Biochemist: The target is a BLUF domain-containing protein from Sphingobacteriaceae: MNAHSRPFFALIFVSSVTEILSKEEVSVIVEAERKQSNSNGLSGMAIVLGGNVLRYVEGNEENVIAEFKQASRNYNITNIIKLFDGSIAHRYFENYLFMSNVHPSLSDFKSPEMKEYLEECLSIDSMPMRIIKDFIKNNT

The starting nanobody, numbered sequentially along its chain, is: EVQLVESGGGLVQAGGSLRLSCAASGSISSVNVMGWYRQAPGKQRVVVASITRDGTTKYSNSVKGRFTISRDNAKNTVYLQMNSLKPEDTAVYYCWLAFSLAVKYWGQGTQVTVSS

Folding the sequences together gives this model.
């Protein structure tokens, strides 16, 4: 039996934070999420725009699902909403990338090269890329 | 909901030591980041120390070499050993933990007062 032509999995979830995180708190969490993603072979984006958070995760299905379960493992966290899950043919991102308008100095999209890279990824005609693009549009 | 209870604060002379404890009401073994921040009256809160799931620690420059963060997953507890305390360490200390950017908890705080 041949494998599917879609060997990767993708998941998008959104939430709102109850408190604005400080730059130091965001920095520590981003570094930890980046390290965990790298060690689990995951890539994607974490986006903080105002009090709204989007996480896009792609990679091996078991590890993508585990990442979501970790993020949603909160007794009484009621504002995490899954917007997408499904198989994908290719990873869209090479790394864990961070974007924020609350703490812009922590964003990975400061240089013209990185902004162009983001535009190229988001221009791809797919459900997950459209969802990310709409989130950015609706929260800026 | 995970609840966090800090203890171990109090009044101490400059040069002294305190050990803060933060007990969690649930398992912390999968928590991505745990840490301590402090807030002095009229100032913004400042992250003092953090520890990741894999044990990597990070400290603010003002406490590096004097404070040590650790975690005990079996007891669902994170600790802050504070040595060589200075009056400028006086603050309310809050334990916090984060499963993600979207999911974070912190406790009610414990007062540390360092007299000269």
């Amino acid at each position: 039996m041949n494998a599917h032509s879609r060997p990767f999995f993708a998941l998008i979830f959104v939430s709102s934070v109850t408190e604005i995180l400080s730059k130091e708190e965001v920095s520590v969490i981003v570094e930890a999420e980046r390290k965990q993603s790298n060690s689990n072979g995951l890539s994607g984006m974490a986006i903080v725009l105002g009090g709204n958070v989007l996480r896009y995760v792609e990679g091996n299905e078991e590890n993508v699902i585990a990442e979501f379960k970790q993020a949603s493992r909160n007794y009484n966290i009621t504002n995490i909403i899954k917007l997408f899950d499904g198989s994908i043919a290719h990873r869209y991102f090479e790394n864990y990338l961070f974007m924020s308008n609350v703490h812009p100095s922590l964003s990975d999209f400061k240089s013209p090269e990185m902004k162009e890279y983001l535009e190229e990824c988001l221009s791809i005609d797919s459900m997950p890329m459209r969802i990310i693009k709409d989130f950015i549009k609706n929260n800026t | 909901e995970v609840q966090l209870v800090e203890s171990g604060g109090g009044l101490v002379q400059a040069g002294g030591s305190l050990r803060l404890s933060c007990a969690a009401s649930g398992s912390i073994s999968s928590v991505n980041v745990m840490g301590w921040y402090r807030q002095a009256p009229g100032k913004q809160r400042v992250v003092v120390a953090s520890i990741t799931r894999d044990g990597t620690t990070k400290y603010s420059n003002s406490v590096k070499g004097r404070f040590t963060i650790s975690r005990d997953n079996a007891k669902n507890t994170v600790y802050l050993q504070m040595n060589s305390l200075k009056p400028e360490d006086t603050a309310v200390y809050y334990c916090w933990l984060a499963f993600s950017l979207a999911v974070k908890y912190w406790g009610q705080g414990t007062q540390v007062t360092v007299s000269s």

Structural biologist: Every structure and binding effect here is computed rather than measured.

Biochemist: Does Ala98Tyr + Phe99Asp, in the binder's CDR3, weaken the interaction?

Structural biologist: Yes, the predicted interaction weakens sharply, and no reliable pose emerges. Originally Ala98 touches target Ile29, and Phe99 lies against target Arg73. Tyrosine may be too bulky, or aspartate may give up useful nonpolar surface.

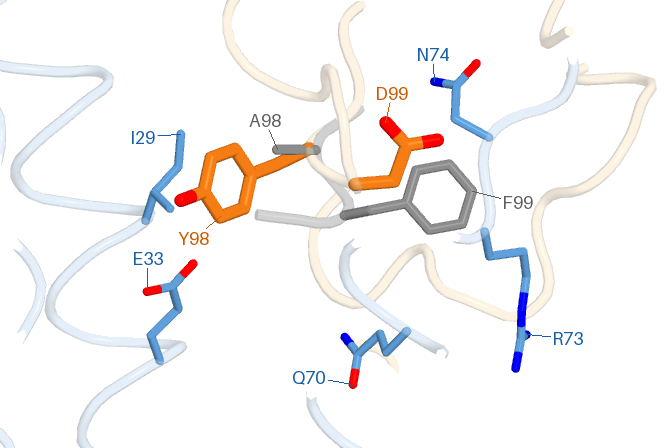
Ala98Tyr + Phe99Asp overlaid on the earlier pose near target Ile29 and Arg73, with old side chains gray, new ones orange and target residues blue. Here and below, any dashes link polar atoms that lie close in one sampled model; only those that persist from model to model count as bonds in the text.

Biochemist: In what direction, if any, would Ile28Leu + Ser29Glu in CDR1 move binding?

Structural biologist: Predicted binding stays about level. Neither position holds a steady contact, before or after. Elsewhere, binder Asn32 gains a hydrogen bond to target Gln70, while Trp96 and Phe99 each lose some packing.

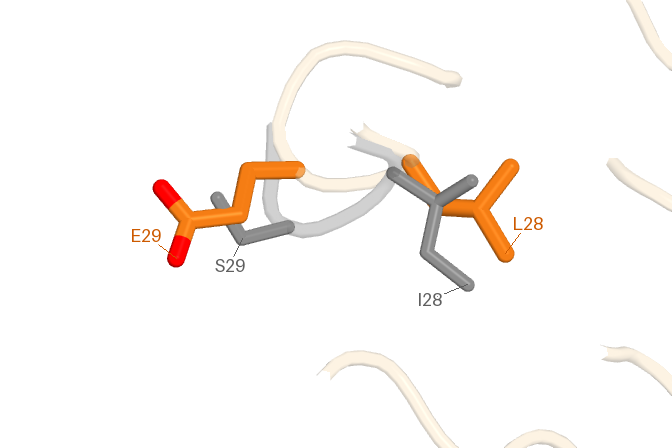
Ile28Leu + Ser29Glu, with no target residue close enough to draw.

Biochemist: Identify the impact of Thr56Gln in CDR2 with Leu101Ile + Tyr105Gln in CDR3.

Structural biologist: Predicted strength falls steeply, leaving no dependable pose. In the incumbent, Thr56 hydrogen-bonds to target Lys35, Tyr105 grazes target Tyr75, and Leu101 nestles among the target's Val26, Ile29, Val30 and Phe98. Isoleucine branches nearer the backbone and may fit that hydrophobic pocket poorly, though any of the swaps could be responsible.

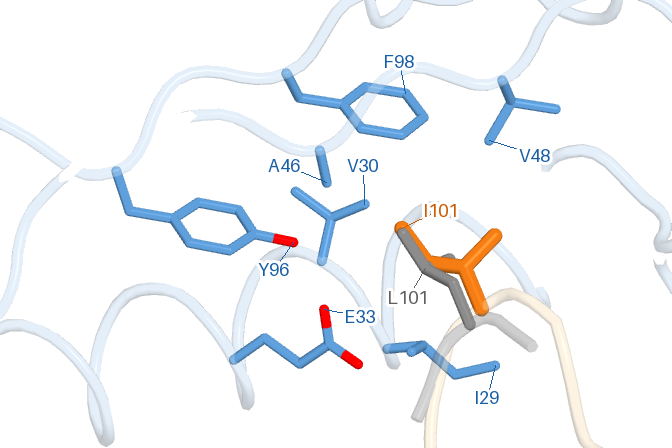
Leu101Ile near target Ile29, Val30 and Phe98.

Biochemist: Does Ser29Glu + Phe99Leu + Ala102Ser weaken the interaction?

Structural biologist: No, it is essentially unaffected in the model. Glu29 forms a salt bridge with target Arg73, Leu99 trades that arginine for a brush with target Asn74, and CDR3's Ser102 hydrogen-bonds to target Ser15 and Thr18. Lost framework contacts, including binder Arg45's salt bridge to target Glu25, may offset this. The starting design remains the incumbent.

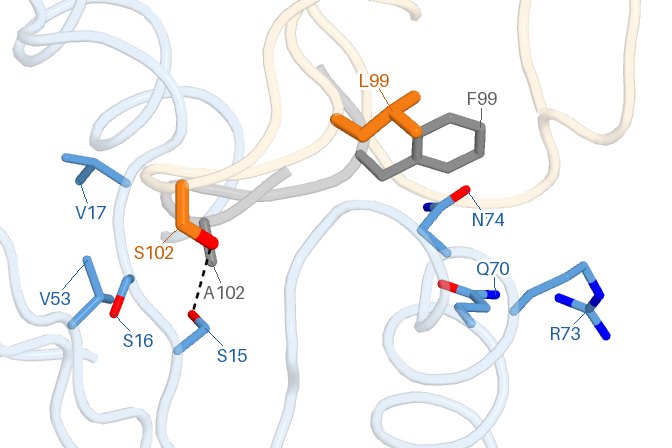
Ala102Ser + Phe99Leu near target Ser15, Val17, Arg73 and Asn74.

Biochemist: Which way would Val33Leu + Leu101Phe move binding?

Structural biologist: Far downward, by prediction, with no trustworthy pose. CDR1's Val33 normally rests on target Val28, and Leu101 occupies the pocket. Both replacements are hydrophobic but larger, so crowding is plausible.

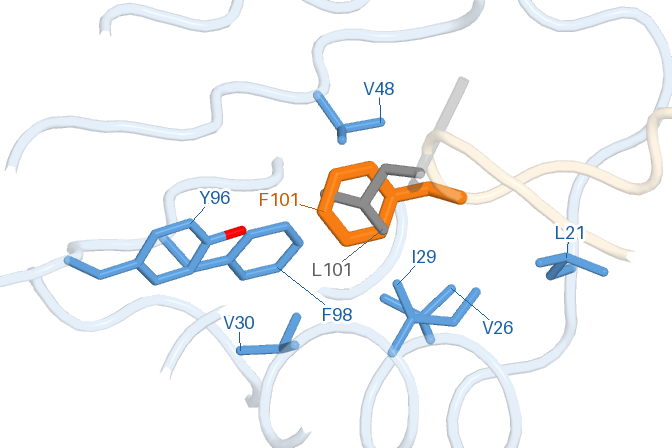
Leu101Phe near target Val26, Ile29, Val30 and Phe98.

Biochemist: What is the impact of Trp96Leu + Leu101Trp, both in CDR3?

Structural biologist: Computed strength drops heavily, and the pose becomes uncertain. The incumbent's Trp96 covers target Val28 and Ile29. Leucine there offers less surface, while tryptophan at 101 may overfill the pocket.

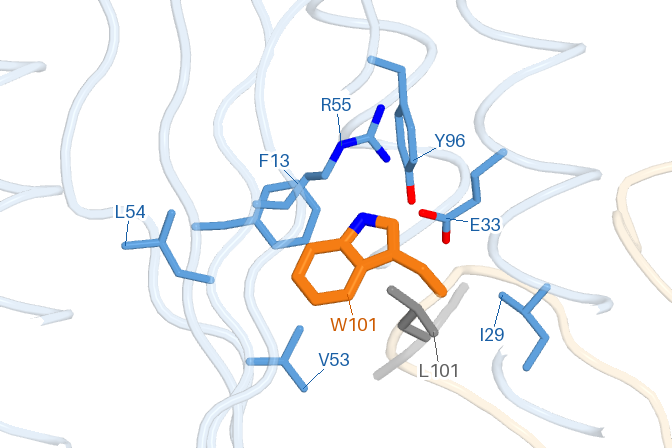
Leu101Trp overlaid on the earlier pose near target Ile29, Glu33 and Tyr96.

Biochemist: Does Ser29Arg + Asn32Val + Phe99Leu weaken the interaction?

Structural biologist: No, the predicted interaction tightens, and this becomes the incumbent. Leu99 settles against target Asn74. CDR1's Val32 skims target Ile29, Ala32 and Glu33, where asparagine leaned on Ala32. Arg29 meets target Arg73 despite their like charges. Binder Ala102 and Lys104 gain backbone hydrogen bonds with target Thr18, so a better-seated CDR3 may be the reason, though no single swap can claim it.

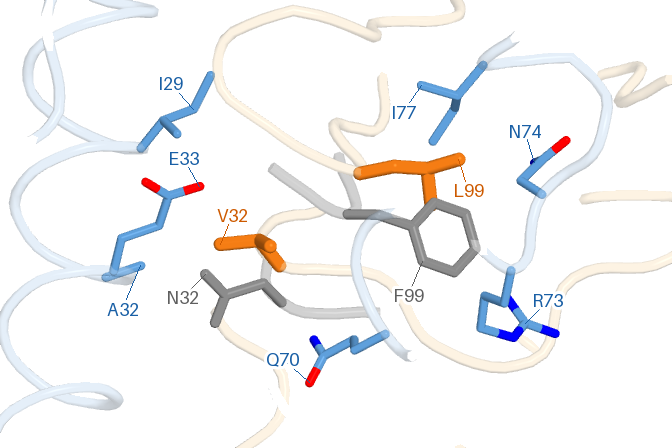
Asn32Val + Phe99Leu near target Ile29, Ala32, Arg73 and Asn74.

Biochemist: In what direction would Arg29Glu + Ser50Asn move binding?

Structural biologist: Upward, in the prediction, and both swaps carry forward. Glu29 makes no steady contact here, but the positive charge beside target Arg73 is gone. CDR2's position 50 only grazes target Val28 either way. Relieved repulsion is my inference, since neither swap appears alone.

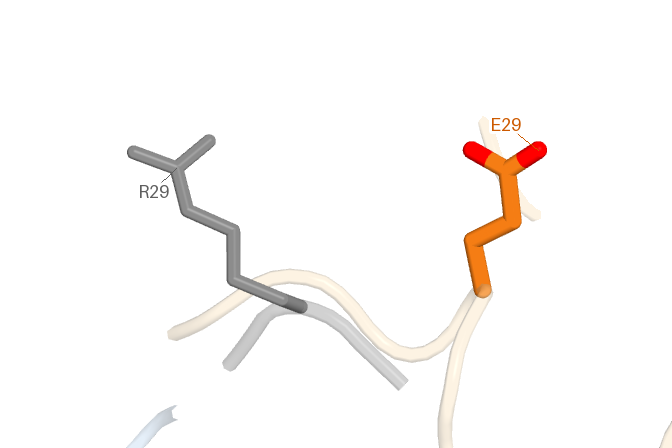
Arg29Glu, with the old binder overlaid on the new pose and no target residue close enough to draw.

Biochemist: Identify the impact of Thr52Gly + Asp54Asn in CDR2.

Structural biologist: Predicted strength decreases greatly, without a credible pose. Thr52 sits against target Ala32, and Asp54 lies just within reach of target Lys35. Glycine removes packing and may loosen the loop, while asparagine removes a complementary charge.

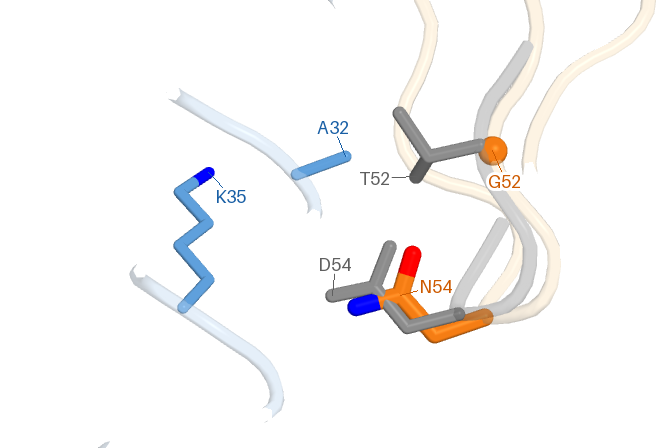
Thr52Gly + Asp54Asn overlaid on the earlier pose near target Ala32 and Lys35.

Biochemist: Does Ser27Tyr + Val31Ile in CDR1 weaken the interaction?

Structural biologist: No, the modelled interaction tightens, giving a new incumbent. Ser27's faint touch on target Asn74 disappears, and neither new side chain holds a steady contact. Binder Val32 now packs against target Ile29, but the contacts don't explain much more.

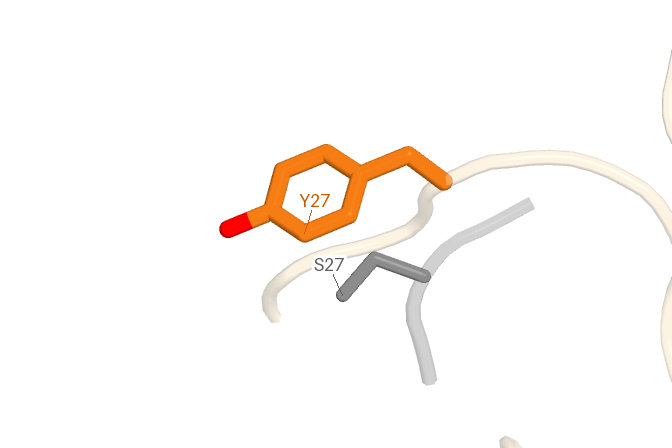
Ser27Tyr, with no target residue close enough to draw.

Biochemist: Where would Ser30Thr + Ala102Pro move binding?

Structural biologist: Downward, as predicted. Ala102's backbone hydrogen-bonds with target Thr18. Proline, lacking an amide hydrogen, loses that pairing despite packing against target Val17, Leu21 and Val53. In CDR1, Thr30 keeps only a backbone hydrogen bond to target Gln70, where serine used its side chain. The pose shifts, breaking the salt bridge Glu29 makes to target Arg73 in the incumbent.

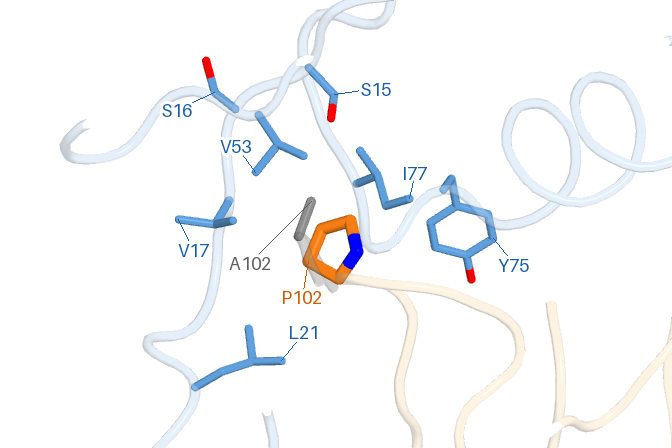
Ala102Pro near target Val17, Leu21 and Val53.

Biochemist: What is the impact of Glu29Gly + Val32Asn + Ala102Ser?

Structural biologist: Expected strength decreases. Glycine gives up the bridge to target Arg73, and Asn32 only skims target Ile29, where valine packed. Ser102 keeps a backbone bond to target Thr18 and adds one from its side chain to Ser15, apparently too little compensation.

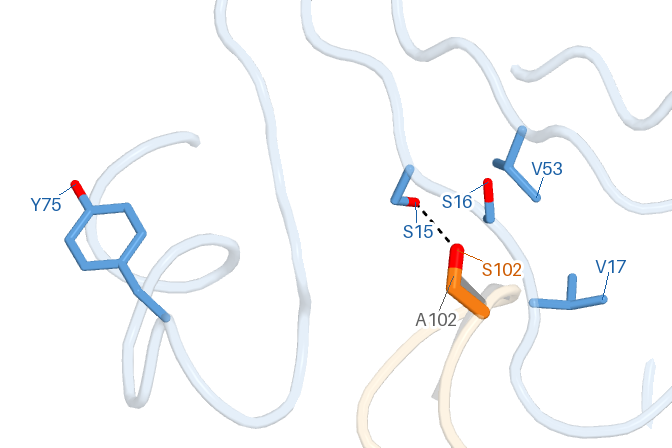
Ala102Ser near target Ser15, Val17 and Val53.

Biochemist: Does Thr56Ile + Ala102Trp + Lys104Tyr weaken the interaction?

Structural biologist: Yes, severely in the prediction, and no convincing pose remains. Thr56 has little contact to lose. But Ala102 sits against target Val53, probably without room for tryptophan, and CDR3's Lys104 forms salt bridges with target Glu19 and Glu25 that tyrosine cannot replace.

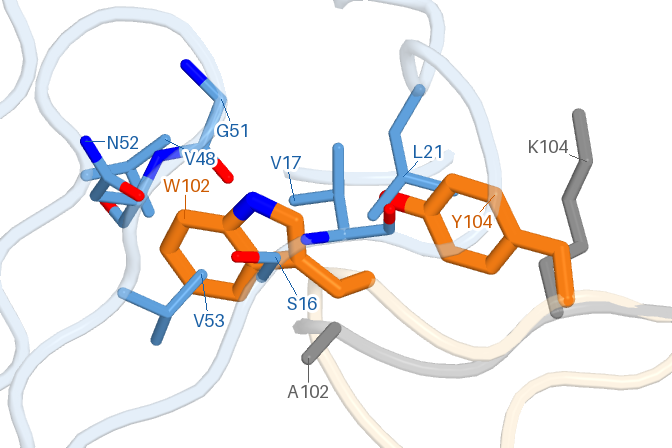
Ala102Trp + Lys104Tyr overlaid on the earlier pose near target Val17, Leu21 and Val53.

Biochemist: Which way, if any, would Tyr27Ser + Ile28Leu move binding?

Structural biologist: Computed binding stays put, and so does the incumbent. Position 27 has no steady contact either way, and both residues at 28 just brush target Asn74. This suggests Tyr27 is dispensable.

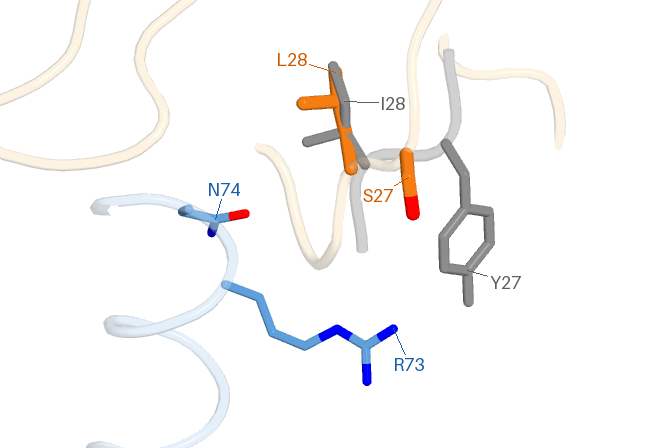
Tyr27Ser + Ile28Leu near target Arg73 and Asn74.

Biochemist: Identify the impact of Val32Asn + Leu99Gln.

Structural biologist: Predicted strength decreases sharply. Position 32 loses target Ile29, and Leu101 loses target Val26, although Gln99 still lies against target Asn74. Both swaps make nonpolar side chains polar, which may be costly, but these modest contact changes don't account for so large a drop.

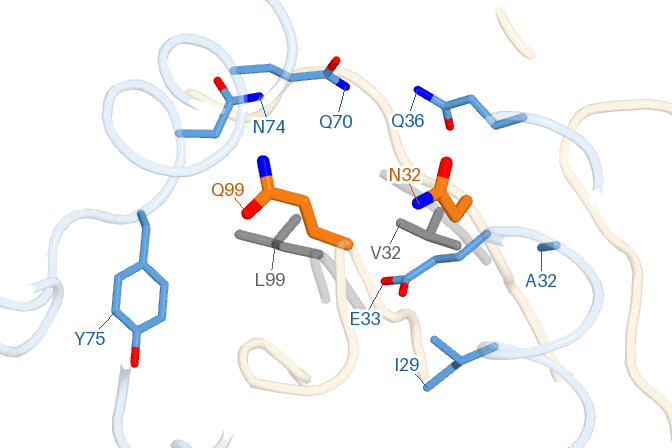
Val32Asn + Leu99Gln near target Ala32, Glu33 and Asn74.

Biochemist: Does Glu29Thr + Val33Phe weaken the interaction?

Structural biologist: Yes, the predicted loss is large, with no reliable pose. Threonine cannot keep the salt bridge to target Arg73, and phenylalanine may crowd target Val28 and Ile29, where Val33 fits. Position 29 accepts varied residues in other steps, so I suspect the bulk.

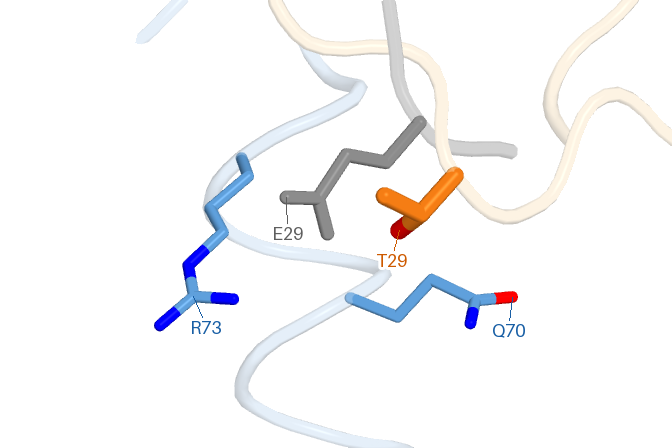
Glu29Thr near target Gln70 and Arg73.

Biochemist: Which design comes out best overall?

Structural biologist: The incumbent from step ten, carrying Ser27Tyr + Ser29Glu + Val31Ile + Asn32Val + Ser50Asn + Phe99Leu. It is predicted to bind far better than the start, with moderate confidence in its interface.

Its sequence is: EVQLVESGGGLVQAGGSLRLSCAASGYIESIVVMGWYRQAPGKQRVVVANITRDGTTKYSNSVKGRFTISRDNAKNTVYLQMNSLKPEDTAVYYCWLALSLAVKYWGQGTQVTVSS

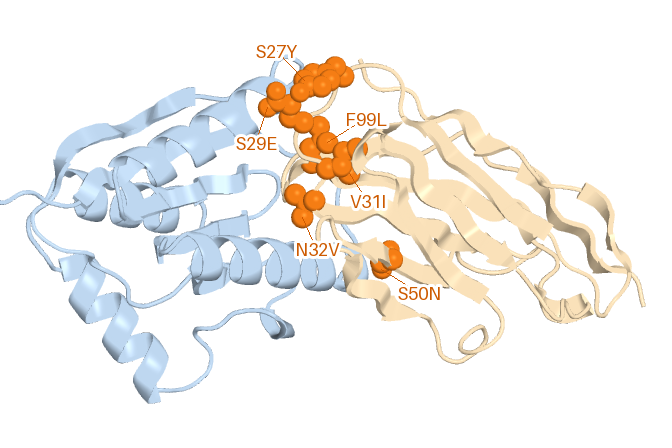
The final complex, with the target pale blue, the binder pale orange and side chains that differ from the start as orange spheres.

Biochemist: What does this target want from a binder?

Structural biologist: The predictions favor a closely fitted hydrophobic core: Leu101 among target Val26, Ile29, Val48 and Phe98, with compact Val32, Val33 and Ala98 around target Ile29, and Leu99 against target Asn74. Position 102 should stay small, its backbone free to pair with target Thr18.

Around that core they favor complementary charges: Lys104 for target Glu19 and Glu25, Glu29 for target Arg73, and Asp54 for target Lys35. Ser30 adds a hydrogen bond to target Gln70.

They disfavor extra bulk at binder positions 33, 98, 101 and 102, proline at 102, polar residues at 99, and removing the charges at 54 or 104. Every step combines swaps, so each preference remains an inference.